Designing a minibinder against a DUF1488 domain-containing protein from Burkholderiaceae

Target sequence: MQIMFPNEAPEYSGPDLTLAFPAMIDGERVECTITAAALEDHFGAASPRAEDMLNAFDHHRDRIEACARRLLSETRAQCLVLRSGYVRFVQAHGNAS

Starting binder: QPLSRREAYLALRRAARRGDAPAVLETLRQLRRRNPHSPFLRDAYEAVERGPSPEVFRSLIDALESFPAAFLQ

This is the structural model for those sequences.
């Protein structure tokens, strides 16, 4: 399974309080999302406001994509929601080396 | 009879919710036999084995919330 992340601007969703960003899995486009809670808890978002979430994502995109890669590889999901609990688990218990 | 992958993840979550460390470790061993190269399952097993605590079980439960709903019905 080959996973890459196009460098496209994420899309904010106010109703869902998420940012959406693309991944390519074996040449197929899938939607990844990250929650406001994950961005606030782990990536420095000051609030769930769009500008704060987008700023946090922009500053920590590589770390967010690394977590997404781990979860996509684990679940083989066609879409993904990164929540705070998974990010916390990877940081606390993951052997990233 | 062996559990399906989905049934094993549901059993894992239930065992962690009740604080049953032997059941958590046994379920993780079963999952690891099916997926021996999973970093998540290795990290989960080592964390529980090192110190089965309410904090570790809560961490595992919270992490499983990012797994697709089809895994955790």

All structures and outcomes here are computed predictions, and no affinity has been measured.

1. The first mutant is P39E+F67L. Binder Pro39, opening helix 3, grazes target Arg70 and Glu74, while loop residue Phe67 packs against target Leu71, Glu74, Thr75 and Tyr86. Predicted affinity is higher, making this the current lead. Glu39 forms a salt bridge with Arg70, and the backbone at binder positions 39 and 40 hydrogen-bonds to Glu74. Leu67 retains only Tyr86, so the polar gains may outweigh lost packing, though neither edit is tested alone.

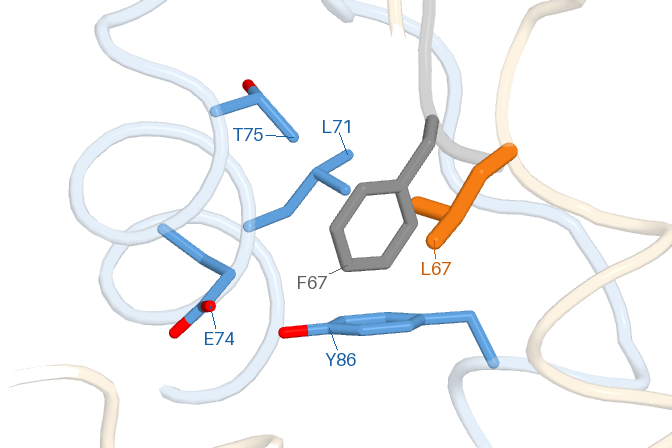
F67L with target Leu71, Glu74, Thr75 and Tyr86; close-ups show old side chains in gray, new ones in orange and target residues in blue. Each close-up shows one of several predicted models, with close polar atoms joined by dashes; only those that persist from model to model count as bonds in the text.

2. Next comes R42K+A63Q. Binder Arg42 in helix 3 hydrogen-bonds to target Ser97 and the Asn95 backbone, near the like-charged target Arg70. Binder Ala63 in helix 4 rests on target Phe89. Predicted affinity is far lower, and no reliable complex emerges. Glutamine may crowd a site suited to alanine, or lysine may fail to reproduce arginine's hydrogen bonds.

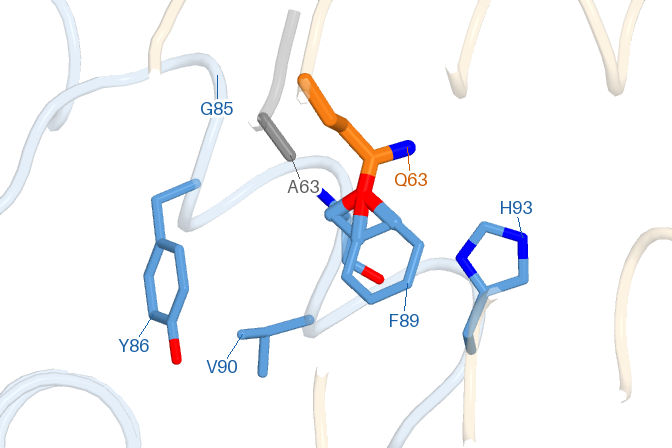
A63Q with target Gly85, Tyr86, Phe89, Val90 and His93.

3. A63E+P68V changes the same binder alanine, along with loop residue Pro68, which touches target Cys79. The result is much lower predicted affinity, with the binder's placement uncertain. Burying a carboxylate against target Phe89 would be costly, and removing proline could loosen the loop.

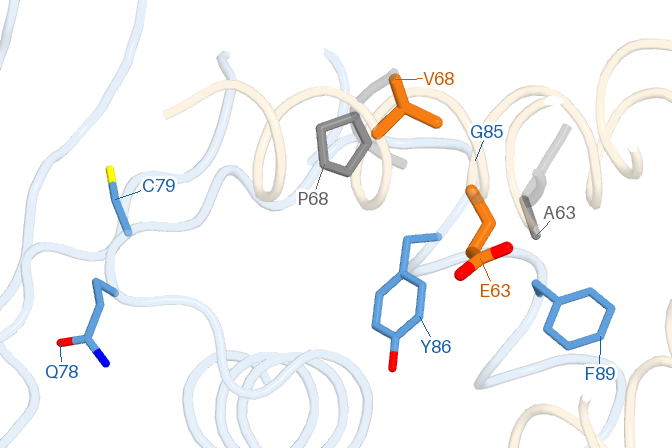
A63E+P68V with target Gln78, Cys79, Gly85, Tyr86 and Phe89.

4. In D62A+F71M, the binder gives up Asp62, a helix 4 residue salt-bridged to target Arg88, and Phe71, a loop residue lying against target Thr75. Predicted affinity falls a long way. Ala62 touches target Gly85 and Met71 still meets Thr75, but the salt bridge disappears, as do hydrogen bonds from binder Glu39, Arg42 and Ser66. The disturbance seems to spread beyond the edited sites.

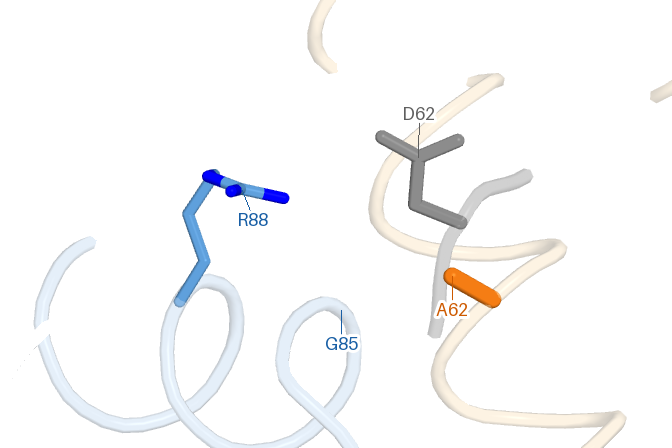
D62A with target Gly85 and Arg88.

5. R42S+S66Q alters binder Arg42, with its bonds to target Asn95 and Ser97, and Ser66 in helix 4. That serine packs against target Arg83, Gly85 and Tyr86 and hydrogen-bonds to the backbone of the last two. This mutant has lower predicted affinity. Gln66 keeps those bonds but stops packing on Tyr86, and Ser42, probably too short, makes no lasting contact. Either loss could matter.

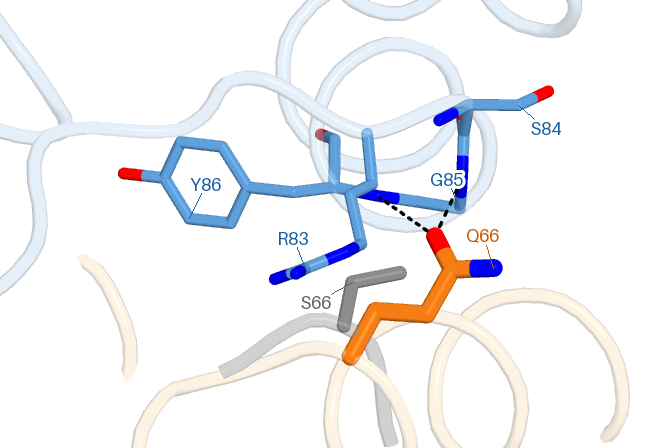
S66Q with target Arg83, Ser84, Gly85 and Tyr86.

6. S38A removes the hydroxyl through which binder Ser38, just before helix 3, hydrogen-bonds to target Glu74. Predicted affinity is far lower, and the model finds no convincing binding mode. This single edit isolates the serine's importance. Its hydroxyl probably helps hold Glu74 against the start of the helix, and may also stabilize that first turn.

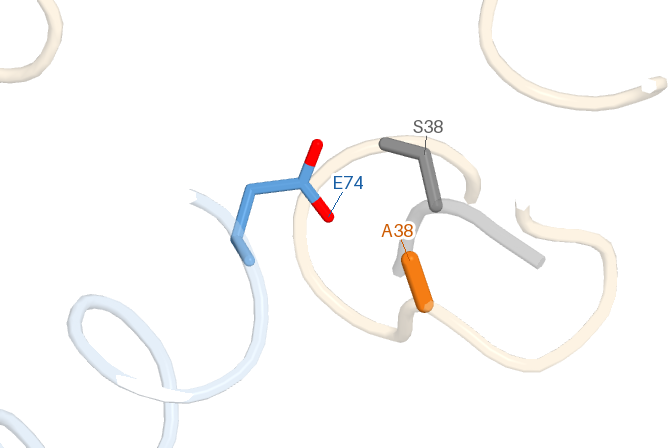
S38A with target Glu74.

7. D43L+D62T replaces two binder aspartates. Asp43 in helix 3 pairs with target Arg70 and lies against target Phe89, His93 and Gly94, while Asp62 pairs with target Arg88. Much lower predicted affinity follows, without a dependable structure. Neither neutral replacement can form a salt bridge, which plausibly weakens the hold of both helices.

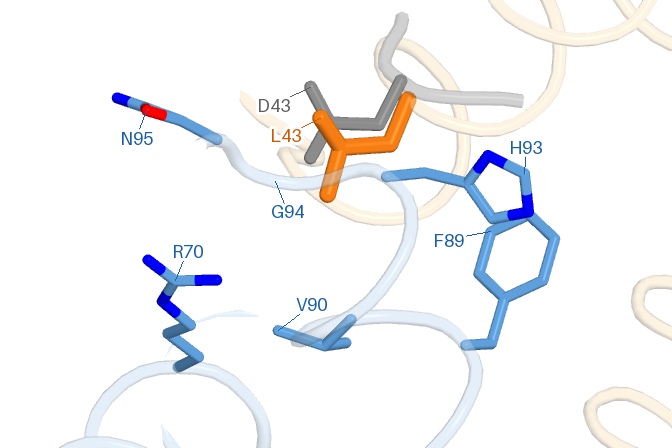
D43L with target Arg70, Phe89, Val90, His93, Gly94 and Asn95.

8. The mutant E39N+L60S+A63L changes binder Glu39, which bonds to target Arg70 and Glu74, plus Leu60 and Ala63 in helix 4, which respectively graze and pack on target Phe89. Predicted affinity drops steeply, and the docking is unresolved. Lost charge at 39, lost hydrophobic bulk at 60 and crowding at 63 are all possible causes.

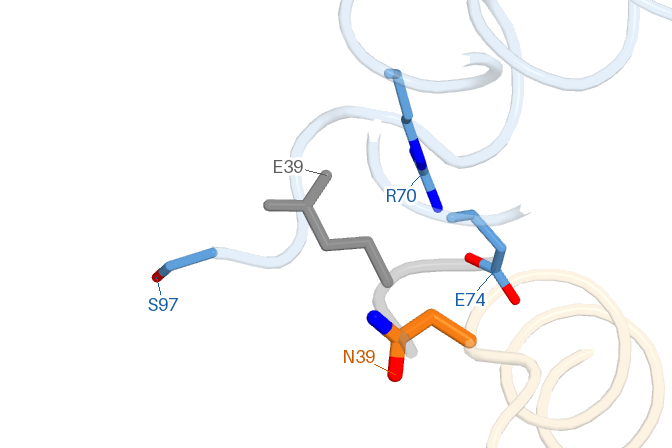
E39N with target Arg70, Glu74 and Ser97.

9. A44D+D62E edits binder Ala44, in helix 3 against target Phe89, and lengthens the binder's acidic partner for target Arg88. Here predicted affinity is far lower. The binder shifts, neither new residue holds a steady contact, and binder Glu39 and Phe40 lose their polar links to the target. Since position 62 keeps its charge, an aspartate facing the aromatic ring is the likelier culprit, though this is not isolated.

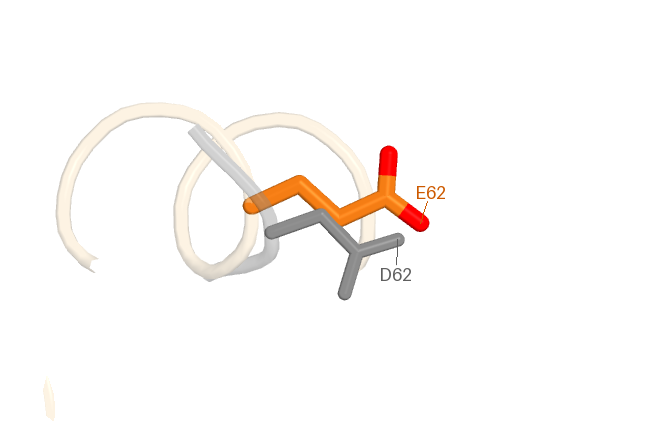
D62E, with the old binder laid onto the new pose and no target residue near enough to draw.

10. F40E acts on binder Phe40 in helix 3, whose ring packs against target Glu74 and Phe89 while its backbone hydrogen-bonds to Glu74. The edit leaves predicted affinity much lower and the complex poorly defined. Glutamate probably both removes aromatic packing and repels Glu74.

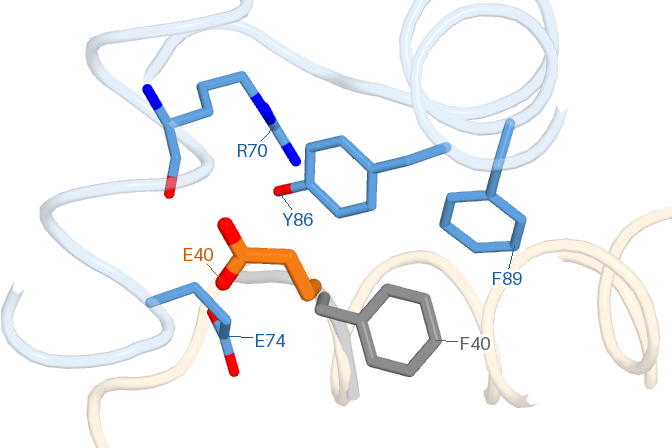
F40E, laid onto the earlier design's pose, with target Arg70, Glu74, Tyr86 and Phe89.

11. A8L enlarges binder Ala8, a helix 1 residue with no persistent target contact. Predicted affinity is lower. Leu8 also stays off the target, but binder Glu39 now sits near the like-charged target Glu74, and binder Ser66 loses its bond to the target Tyr86 backbone. Any effect is presumably indirect, through the binder's own packing.

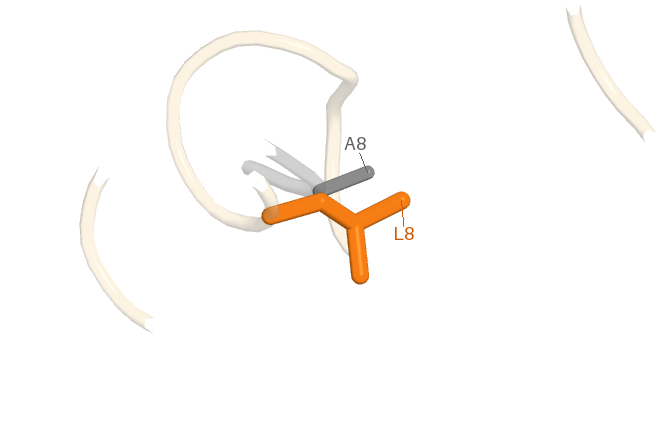
A8L, with no target residue near enough to draw.

12. L60F puts an aromatic ring in place of binder Leu60, which only brushes target Phe89. Predicted affinity is higher, and the mutant becomes the current lead. Phe60 is just as marginal a contact, so the interface does not explain the gain. The ring might support helix 4 from within the binder.

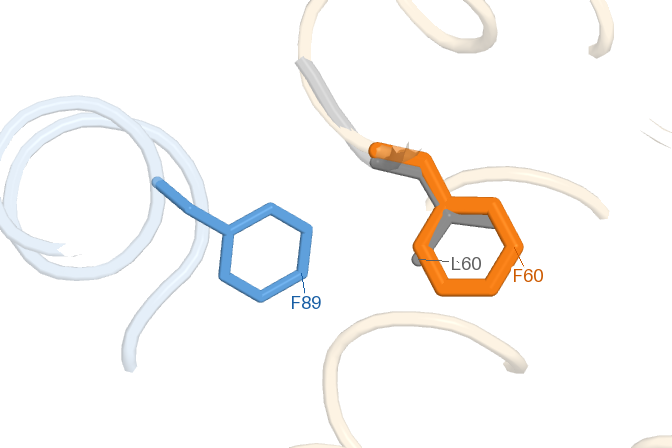
L60F with target Phe89.

13. F71Y adds a hydroxyl to binder Phe71, which in the current lead packs against target Glu74 and Thr75. The outcome is far lower predicted affinity. Tyr71 keeps that packing and adds a hydrogen bond to Glu74, so the contacts do not account for the drop. An extra hydrogen bond is no guarantee of improvement.

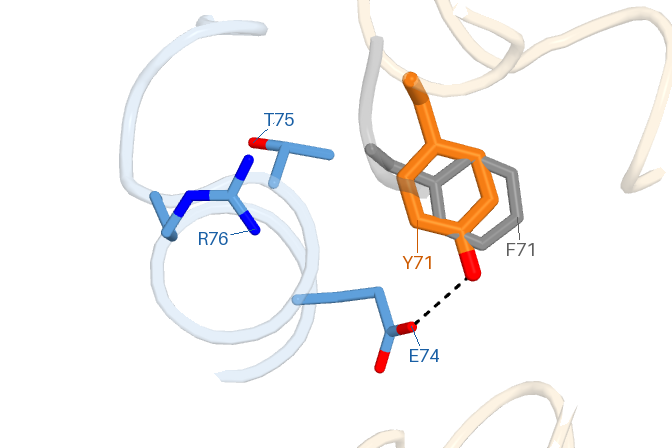
F71Y with target Glu74, Thr75 and Arg76.

14. A8L+L67F+F71Y combines edits at binder Ala8, away from the target, Leu67, against target Tyr86, and Phe71, against target Glu74 and Thr75. Predicted affinity is higher, and all three edits pass into the current lead. Phe67 again spans target Leu71, Glu74, Thr75 and Tyr86, and Tyr71 hydrogen-bonds to Glu74. Binder Ala63 gains packing on Tyr86, and binder Glu65 and Ser66 gain hydrogen bonds to target Arg83 and Val81 respectively, while the salt bridge from binder Asp62 to target Arg88 is lost. A8L and F71Y each lowered predicted affinity alone. Phe67 may seat the loop so that tyrosine fits, but L67F is never tested separately.

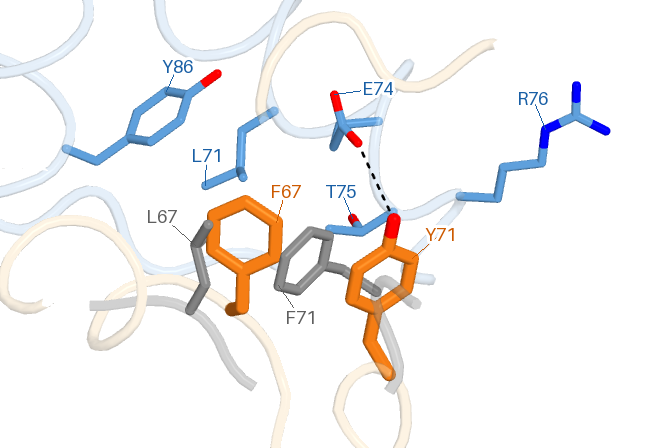
L67F+F71Y with target Leu71, Glu74, Thr75, Arg76 and Tyr86.

15. E39K+A44L+E65M changes binder Glu39, paired with target Arg70, Ala44, against target Phe89, and Glu65 in helix 4, whose backbone bonds to target Arg83. Predicted affinity is far lower, with no trustworthy placement. Lysine would repel Arg70, and leucine may be too large beside Phe89. A backbone bond could in principle survive the methionine.

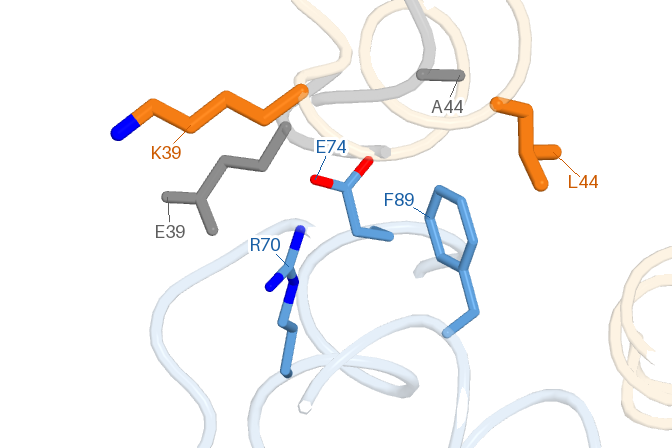
E39K+A44L with target Arg70, Glu74 and Phe89.

16. R29A+N35M edits binder Arg29 in helix 2 and Asn35 in the following loop, neither in steady contact with the target. Predicted affinity is essentially unchanged, and the current lead stays. The replacements also remain clear of the target, which probably explains the tolerance.

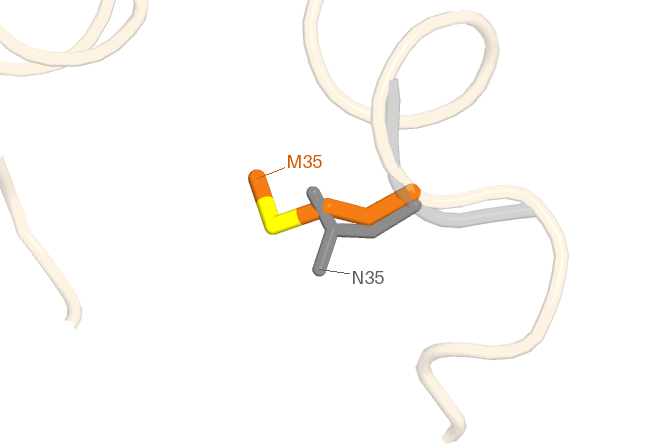
N35M, with no target residue near enough to draw.

17. D43S+V56E+A63L alters three binder residues. Asp43 pairs with target Arg70, bonds to the target Asn95 backbone and packs on target Phe89, His93 and Gly94. Val56 in helix 4 skims His93, and Ala63 rests on target Tyr86 and Phe89. Much lower predicted affinity results, and the binding mode is uncertain. Serine cannot keep the salt bridge, and Glu56 adds charge at the interface edge. Every larger residue tried at 63 accompanies a steep drop, suggesting limited room, although always alongside other edits.

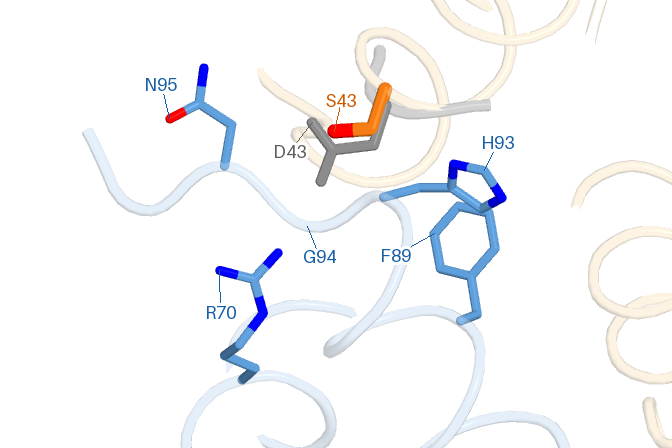
D43S, laid onto the earlier design's pose, with target Arg70, Phe89, His93, Gly94 and Asn95.

The best design overall is mutant 14, which carries A8L+P39E+L60F+F71Y relative to the start, with Phe67 restored. Its modelled interface is confident, and its predicted affinity is far higher than the starting binder's.

Final binder: QPLSRRELYLALRRAARRGDAPAVLETLRQLRRRNPHSEFLRDAYEAVERGPSPEVFRSFIDALESFPAAYLQ

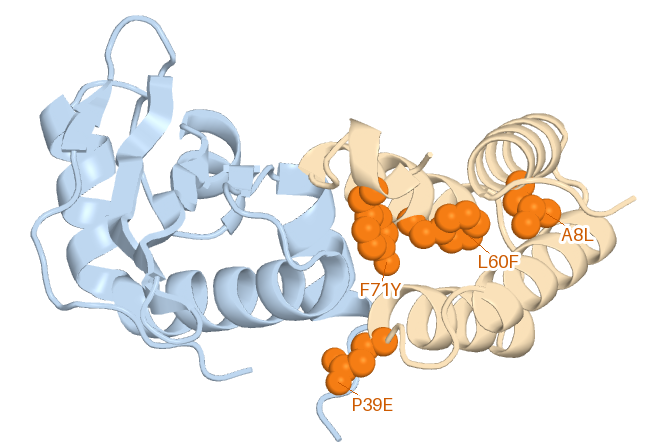
The final complex, with the target pale blue, the binder pale orange and side chains that differ from the start as orange spheres.

The predictions favor a binder that surrounds target Glu74 with hydrogen-bond donors and covers target Tyr86 and Phe89 with nonpolar groups. Single edits give the clearest support for a hydroxyl at binder Ser38, an aromatic ring at Phe40 and phenylalanine over leucine at 60. Combined edits suggest keeping acidic Glu39 and Asp43 opposite target Arg70, Arg42 reaching the target Asn95 backbone, and small Ala44 and Ala63 against Phe89. Binder Ser66 supplies a compact polar link to the target backbone. The Phe67 ring fills the patch between target Leu71, Thr75 and Tyr86, and Tyr71 is favored only in company with Phe67 and Leu8.

The predictions argue against acidic side chains facing Phe89, extra bulk at binder positions 44 and 63, and removing or reversing the negative charge opposite Arg70. They also caution against judging an edit by its own contacts, since the same substitution can fare differently with different neighbors.